Minibinder design against archaeal indole-3-glycerol-phosphate synthase

The binder covers a surface of archaeal indole-3-glycerol-phosphate synthase made of the N-terminal segment, an adjoining helix, several β-strands and the C-terminal region. It is a 68-residue minibinder with two helices and two strands.

Target sequence: MINGKTVIAEVKTQSPFLFSSPKSWNELFDIANNFGDIISIHTDSCWGGSFNLLKKARKLTKKPILAKGLHKNNSEIEKSIELGADLVLVVGRLPHIHKEKCLIEPLNLKELKRIPEDFKVVWNSRDLSNGKMKKETFKDARKIWKG

Starting binder sequence: NDDDDEGFAKRVIRLIDRKLAAARDRLIAQGKSPDETTDGLLALLRRELAKYGVATDVDNDGMVDWNN

Here is the predicted structure of the unmutated complex.
């Protein structure tokens, strides 16, 4: 933790946007677990993740775990929690279960406006469809988001 | 000996810790505020971790800002 700021450290061995790490998941996890206050573990293979890696991370750290995935359906949310996630990313929709553990990632400001204030929100400045930066900025989102 | 058996992750952690400590001292010596020093250290940490595939995001007043 740096001066009271909460750091979320993400283990990313690859991405769909032309990134690939030269190091193993284990090596990146150890680095992330040292510097992060919350450890983010990908569950989607396009980011080098899996549910098995989430399960493994739970055994290796006592820190809070964020499961990063689209979690397109409720069964994936439940699976992530069962395997040890304390928080679950949900992209582009509002979940009907485990609302208090979900971090909602709106795709744009229009979606952001529709999120009830009792949800936790993540603004992603990168457009997941093309890998480019959005014109809608975090500053724009912060002006709208009241939570 | 134990230092020669030290794994890659431990060596990277030690290097980054040294860089953060040196950067903190430098920013303080330059008269930076606590908030400016925090921002500088977070920026350094982000750059160093990104080299390996460890992204970092920071919670800003109840909203997480990231550019995944």
């Amino acid at each position: 933790m740096i001066n009271g700021k909460t750091v979320i450290a993400e283990v990313k061995t690859q991405s769909p946007f032309l990134f690939s790490s030269p190091k193993s998941w284990n090596e990146l996890f150890d680095i992330a677990n040292n510097f992060g206050d919350i450890i983010s573990i990908h569950t989607d293979s396009c980011w080098g993740g899996s549910f098995n890696l989430l399960k493994k991370a739970r055994k290796l750290t006592k820190k809070p775990i964020l499961a990063k995935g689209l979690h397109k359906n409720n069964s994936e949310i439940e699976k992530s929690i069962e395997l040890g996630a304390d928080l679950v990313l949900v992209v582009g929709r509002l979940p009907h279960i485990h609302k208090e553990k979900c971090l909602i990632e709106p795709l744009n400001l229009k979606e952001l406006k529709r999120i009830p204030e009792d949800f936790k929100v993540v603004w992603n400045s990168r457009d997941l469809s093309n890998g480019k930066m959005k014109k809608e900025t975090f500053k724009d989102a912060r002006k709208i988001w009241k939570g | 000996n134990d230092d020669d058996d030290e794994g890659f992750a431990k060596r990277v952690i030690r290097l980054i810790d040294r860089k953060l400590a040196a950067a903190r001292d430098r920013l303080i010596a330059q008269g930076k505020s606590p908030d400016e020093t925090t921002d500088g250290l977070l920026a350094l940490l982000r750059r160093e971790l990104a080299k390996y595939g460890v992204a970092t995001d920071v919670d800003n007043d109840g909203m997480v800002d990231w550019n995944n």

All structures and outcomes here are computed predictions, and none has been checked by experiment.

At the start, the binder's helices lie against target Ile2, Ile31 and Phe35. Its first strand pairs with the target backbone at Thr6, Ile8 and Glu10, and its second at Val121, Trp123 and Ser125. Each mutant is made from, and compared with, the best design so far, called the reference. Edits always refer to the binder.

Mutant 1. D17T + A55S + T56V + V58A improves predicted binding. In the first strand, Ser55 keeps its backbone pairing with target Glu10 and adds a hydrogen bond to target Lys12, which alanine's side chain cannot make. Val56 and Ala58 touch the target more lightly than their predecessors. In the first helix, Thr17 only grazes target Phe35, where Asp17 had packed, and binder Leu20 now meets that ring. The new hydrogen bond and a less charged setting for Phe35 may both help, though their shares are unknown. This mutant becomes the reference.

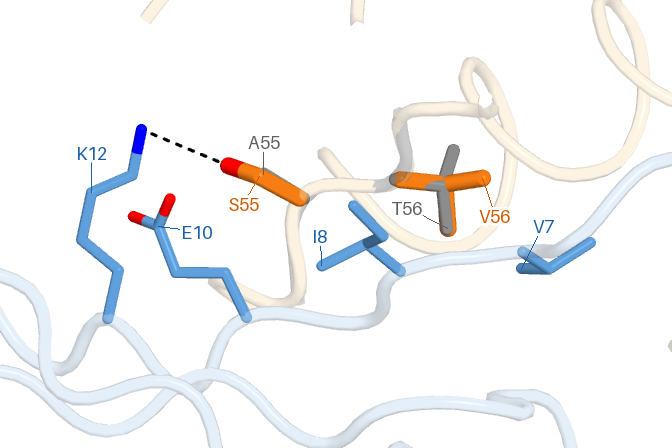
A55S and T56V near target Val7, Ile8, Glu10 and Lys12, with old side chains in gray, new ones in orange and target residues in blue. In every panel, a dashed line is a polar contact in that particular model; the discussion ignores those that don't recur across predictions.

Mutant 2. With A9V + L41Q + A58V + D65I, predicted binding is essentially unchanged. Val9 in the first helix packs against target Glu27 and Asp30, which alanine only brushed, and Val58 regains target Lys5. Gln41 in the second helix largely gives up leucine's contact with target Ile2, while Ile65 in the second strand meets target Phe138 as aspartate did. Gains and losses may cancel, and the reference stays.

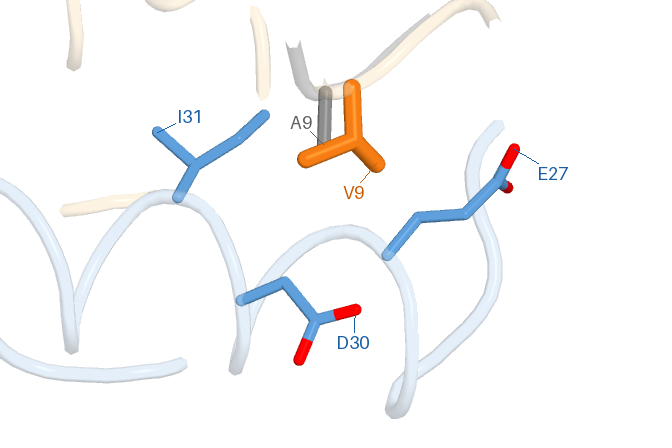
A9V beside target Glu27, Asp30 and Ile31.

Mutant 3. D57N + D59V is expected to help. Both first-strand positions keep their backbone hydrogen bonds, to target Ile8 and Thr6 respectively. Asp57 sat near the like charge of target Glu10, and asparagine removes that repulsion with little change in shape. Val59, a β-branched residue well suited to strands, adds packing on Thr6. Binder Val64 also reaches target Leu103. Either edit could account for the gain, and both pass into the new reference.

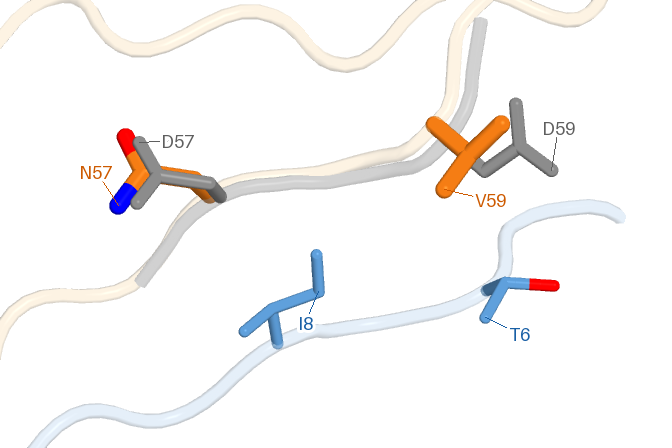
D57N and D59V alongside target Thr6 and Ile8.

Mutant 4. D5K + N60R leaves predicted affinity about where it was. Lys5, in the binder's N-terminal loop, removes a like-charge pairing with target Glu27 but forms no salt bridge. In the first strand, Arg60 still packs on target Phe138 but loses asparagine's hydrogen bond to target Lys5. One change may offset the other, and neither is kept.

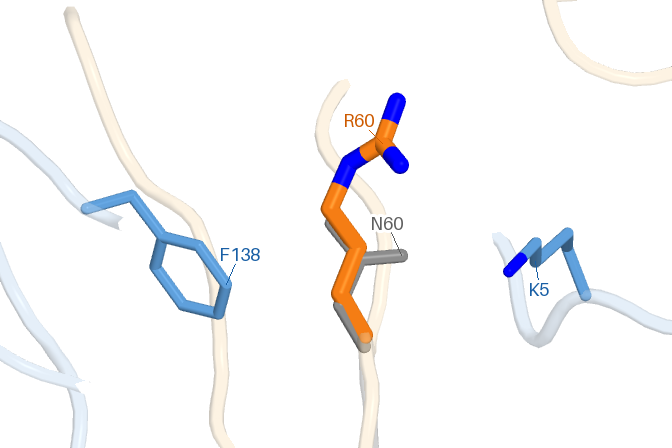
N60R with target Lys5 and Phe138.

Mutant 5. S55L + D61N makes no clear difference to predicted binding. Leu55 trades serine's hydrogen bond to target Lys12 for packing against that residue, and remains paired with target Glu10. In the turn between the strands, Asn61 contacts target Arg142 just as aspartate did. This suggests that neither the hydroxyl at 55 nor the charge at 61 is essential. The reference is retained.

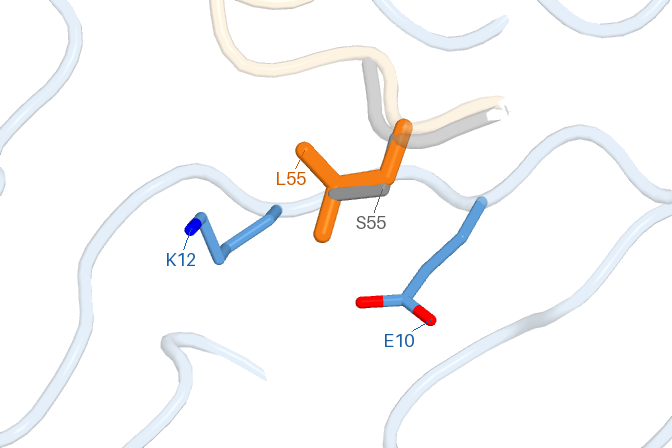
S55L next to target Glu10 and Lys12.

Mutant 6. Predicted affinity increases with L15A + N68S. Position 15, in the first helix, has no stable target contact as leucine or alanine, so any effect there is probably indirect. At the C-terminus, Ser68 makes a backbone hydrogen bond to target Arg126, which Asn68 only skimmed in the reference. Nearby, binder Trp66 gains target Glu10 and loses target Leu66. The smaller terminal residue may seat the chain end better, although it is not tested alone. This mutant takes over as the reference.

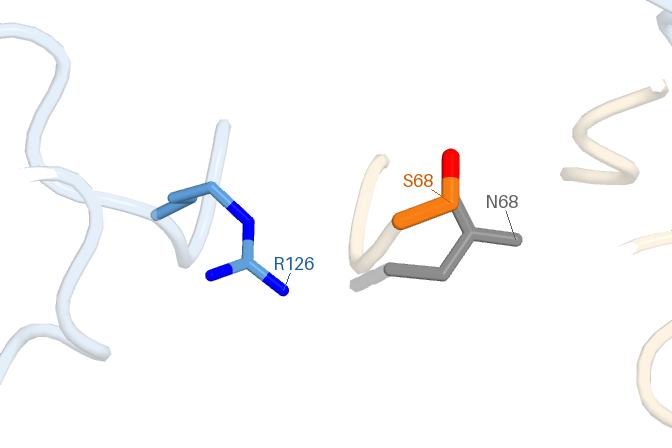
N68S beside target Arg126.

Mutant 7. T17Y + M63V is expected to be a weaker binder. Tyr17 exchanges threonine's contact with target Met1 for packing on Phe35 and a hydrogen bond to Asn34. In the second strand, Met63 reaches among target Leu112, Val121, Trp123, Phe138, Ala141, Arg142 and Trp145, whereas valine keeps only Phe138, Arg142 and Trp145. The likely cost is that a short, branched side chain underfills this largely hydrophobic pocket. Both edits are dropped.

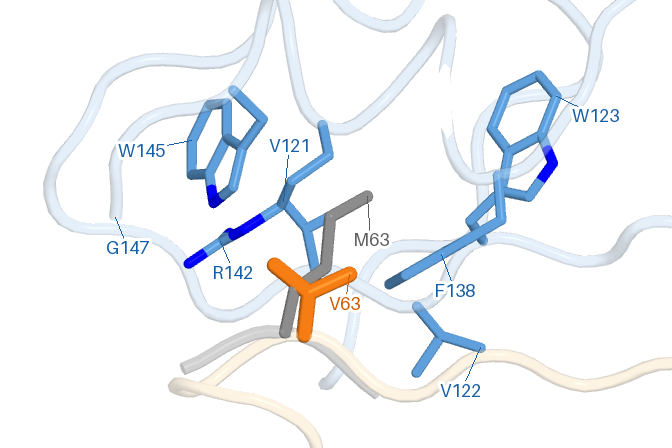
M63V among target residues including Val121, Trp123, Phe138, Arg142 and Trp145.

Mutant 8. F8Y + L42I reduces predicted binding. Tyr8 in the first helix packs on target Lys23 and Glu27, as phenylalanine does, and Ile42 in the second keeps leucine's contacts with target Ile2 and Lys5. Further away, binder Trp66 shifts off target Ile8 and Glu10. Contacts at the edited positions do not explain the decline, and the reference stands.

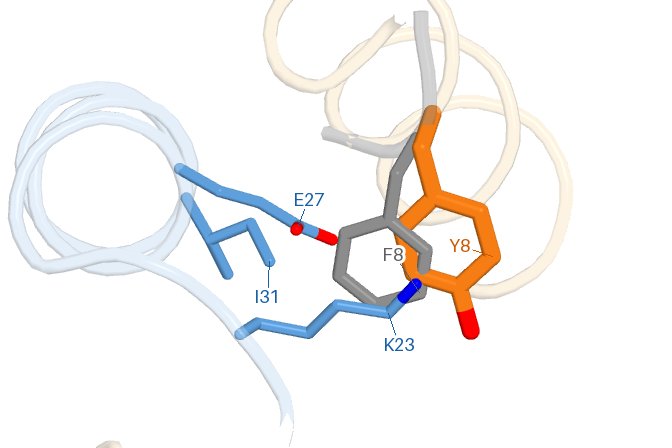
F8Y near target Lys23, Glu27 and Ile31.

Mutant 9. L41F + W66F is expected to hurt. Phe41 rests on target Ile2 like the leucine it replaces, though binder Leu45 loses that contact. At the end of the second strand, Phe66 preserves the backbone pairing with target Trp123 and Ser125 and picks up Leu89, but lets go of Ile8 and Glu10. The smaller ring may span this site less well than tryptophan. Neither edit is carried forward.

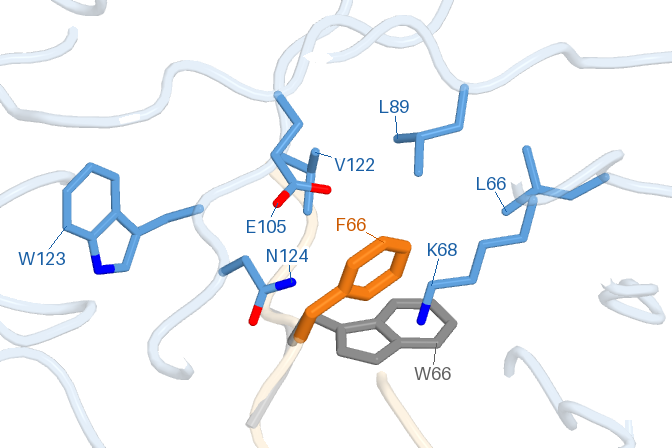
W66F among target residues including Leu66, Lys68, Leu89, Val122 and Asn124.

Mutant 10. Predicted affinity decreases sharply with L41F + V64K. Phe41 again packs on target Ile2. Val64, in the second strand, sits against target Ile8, Leu103 and Val122 and pairs with the backbone of Val121 and Trp123. Lys64 holds no lasting target contact, losing even those backbone bonds. The cost of burying a charge among hydrophobic side chains plausibly displaces the strand. The mutant is discarded.

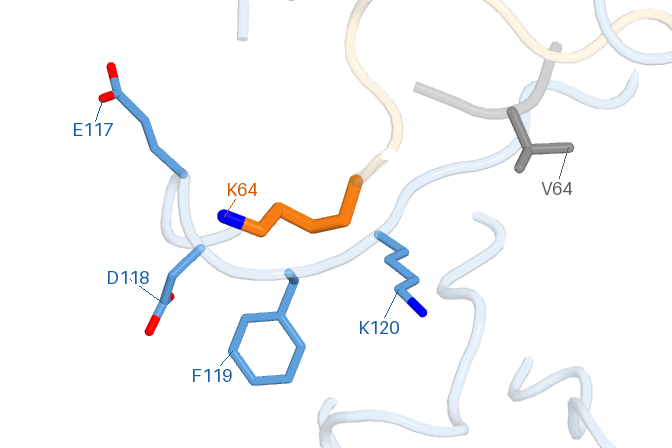
V64K, with the old binder laid onto the new pose, near target Glu117, Asp118, Phe119 and Lys120.

Mutant 11. For V12L + I16L, predicted binding is about the same. These first-helix positions still pack on target Ile31 and Phe35, respectively. Elsewhere, binder Asp39 gains a salt bridge to target Lys5, while binder Leu45 and Leu49 lose some packing. This patch seems to accept aliphatic side chains of different shapes. The reference does not change.

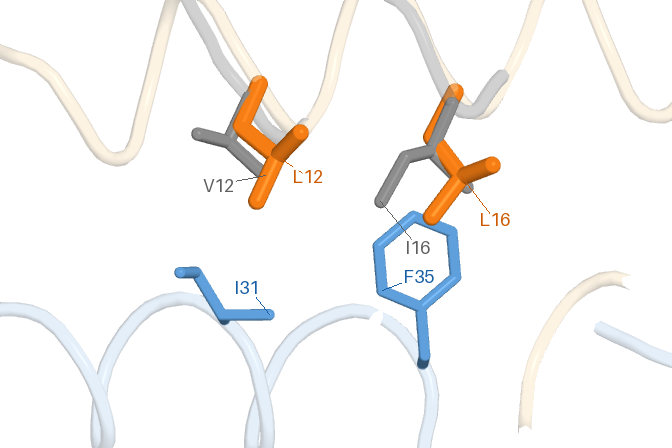
V12L and I16L against target Ile31 and Phe35.

Mutant 12. A9L + I13W + S55H + A58G is expected to be a much weaker binder. In the first helix, Leu9 gains packing on target Asp30, Ile31 and Asn34, but Trp13 keeps only Phe35, losing isoleucine's contacts with Ile31 and Asn34. His55 still hydrogen-bonds to target Lys12, and Gly58, like alanine, scarcely meets target Thr6. Tryptophan may fit poorly between the helices and glycine may loosen the first strand, but the contacts do not fully explain so large a drop. None of the edits is kept.

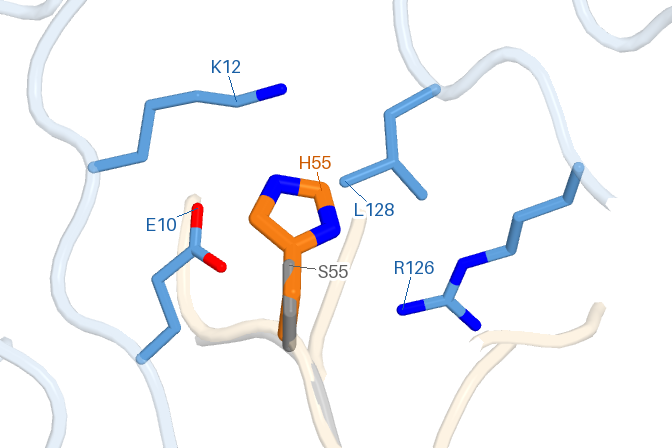
S55H with target Glu10, Lys12, Arg126 and Leu128.

Mutant 13. K51L + N57I + V64I + N67W lowers predicted affinity. Leu51 in the second helix loses lysine's faint contact with target Phe19 and Pro22, while Trp67 in the tail packs on target Met133. Ile57 and Ile64 maintain their strand pairing, but Ile64 packs only on target Val122, having lost Ile8 and Leu103. Binder Ser55 also loses its bond to target Lys12. These losses may outweigh the added tail contact, and the reference remains.

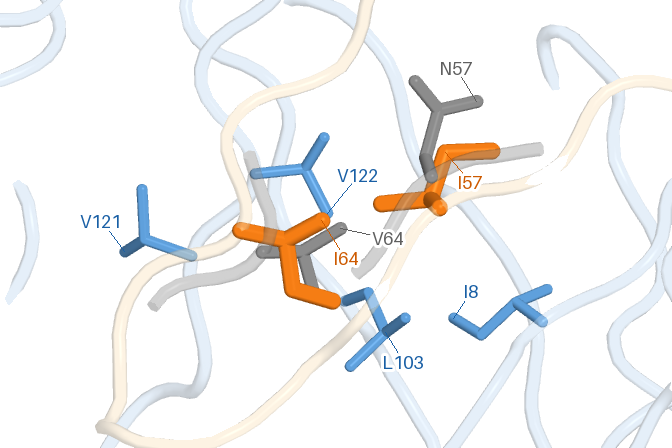
V64I and N57I near target Ile8, Leu103, Val121 and Val122.

Mutant 14. G53A + N57D + N60F + V64I also carries an isoleucine at 64, and predicted binding is reduced. Here Ile64 retains all of valine's contacts, so it need not disturb that packing. Ala53, in the loop before the first strand, keeps the backbone bond to target Lys12. Phe60 packs on target Phe138 without asparagine's hydrogen bond to target Lys5, and Asp57 restores a charge removed in mutant 3. The cause cannot be singled out, and the edits are set aside.

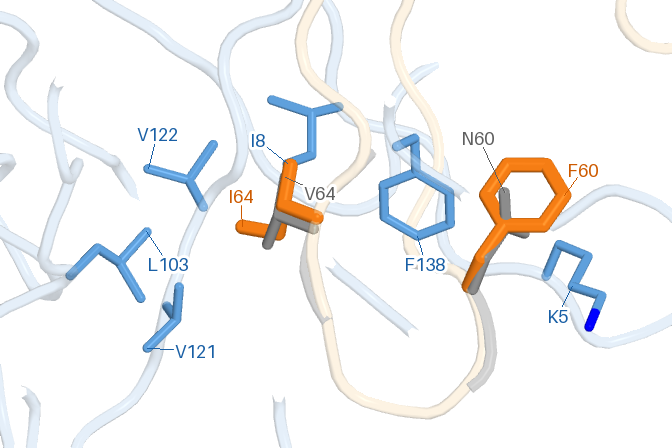
V64I and N60F with target Lys5, Ile8, Leu103, Val121, Val122 and Phe138.

Mutant 15. Y52E + V64L is expected to hurt considerably. At the end of the second helix, Glu52 forms a salt bridge with target Lys23, but the backbone hydrogen bond to target Ser21 disappears, as does the bond from binder Gly53 to target Lys12. Leu64 stays paired but loses target Leu103. The salt bridge apparently cannot make up for a loosened helix-to-strand junction, a poorer fit at 64, or both. The reference is unchanged.

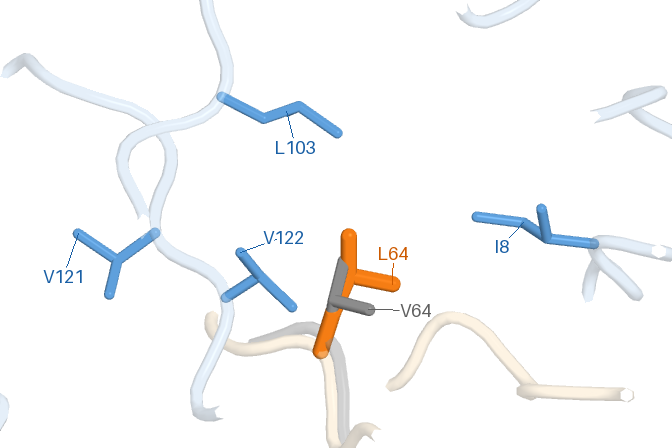
V64L among target Ile8, Leu103, Val121 and Val122.

Mutant 16. With F8L + G53D + N57T + A58L, predicted affinity falls. Leu8 keeps target Glu27 but no longer reaches Lys23. Asp53 contacts target Phe19 and hydrogen-bonds to Ser21, giving up glycine's backbone bond to Lys12, and binder Tyr52 loses its own bond to Ser21. Thr57 and Leu58 add packing on target Ile8 and Val7. As in mutant 15, disruption of the junction is a possible cause. These edits are not adopted.

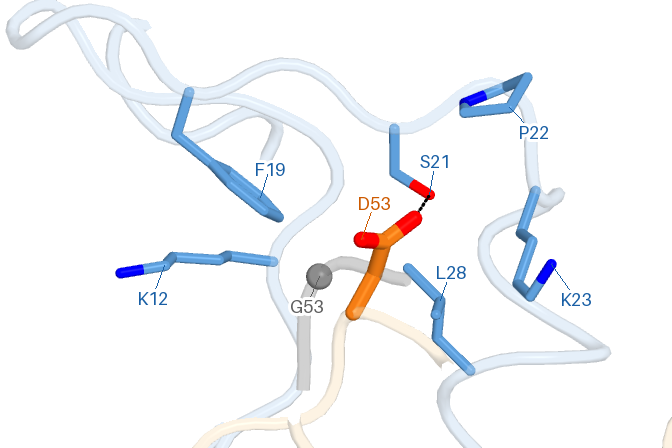
G53D near target Lys12, Phe19, Ser21, Pro22, Lys23 and Leu28.

Mutant 17. I13S + D61Q + M63I + W66F is predicted to bind more weakly. Ser13 hydrogen-bonds to target Asn34 but loses Ile31, and Gln61 preserves the contacts with target Arg142. Ile63 no longer reaches target Leu112, Ala141 or Arg142, and Phe66 again loses target Ile8 and Glu10. Thinner hydrophobic packing is the likely explanation, consistent with mutants 7 and 9. The reference is kept.

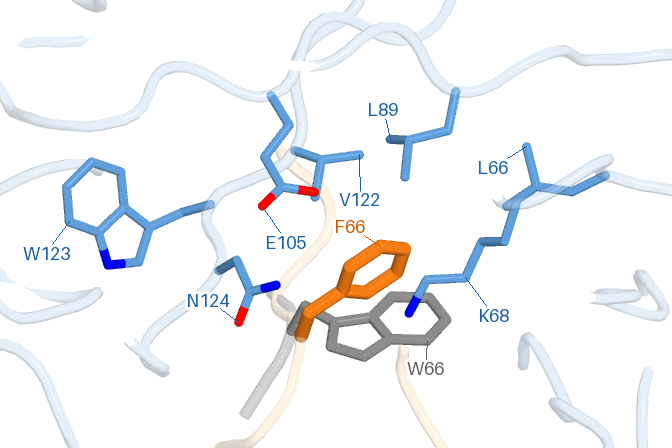
W66F with surrounding target residues including Leu66, Lys68, Leu89, Val122 and Asn124.

The best design overall is mutant 6, which carries L15A + D17T + A55S + T56V + D57N + V58A + D59V + N68S. Its predicted binding is greatly improved over the start, and its interface is modelled with confidence.

Final binder sequence: NDDDDEGFAKRVIRAITRKLAAARDRLIAQGKSPDETTDGLLALLRRELAKYGVSVNAVNDGMVDWNS

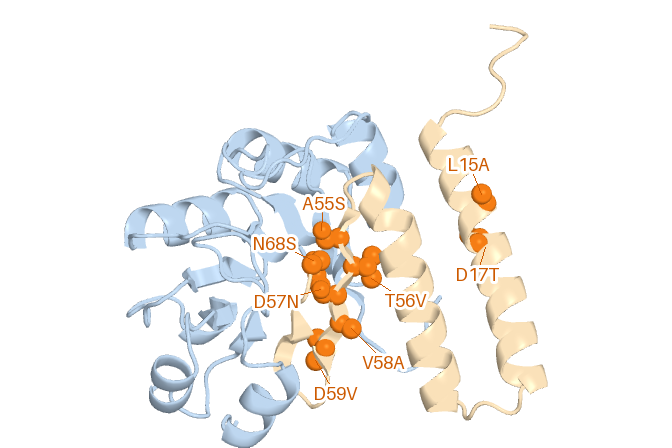
The whole final complex, with the target in pale blue, the binder in pale orange and side chains that differ from the start as orange spheres.

The predictions favor a binder that pairs both strands with the target backbone and fills the hydrophobic sites beside them. Most edits occur in combination, so preferences at single positions are inferences. The second strand appears to need a long, flexible methionine at 63 for the pocket around target Trp123 and Phe138, a compact valine at 64 against target Ile8, Leu103 and Val122, and a broad tryptophan at 66. In the first strand, neutral Asn57 and Val59 are favored, and position 55 accepts serine or leucine. Tyr52 and Gly53 support backbone bonds at the junction, and a small Ser68 suits the tail. On the helices, aliphatic residues at 12, 13, 16, 45 and 49 cover target Ile31 and Phe35, with some freedom of shape at 12 and 16.

The models argue against a charge at 64, smaller or branched replacements at 63, a smaller ring at 66, and acidic residues at 52, 53 or 57. Tryptophan at 13 and glycine at 58 also deserve caution. Added side-chain contacts are not expected to compensate for lost backbone pairing or underfilled pockets.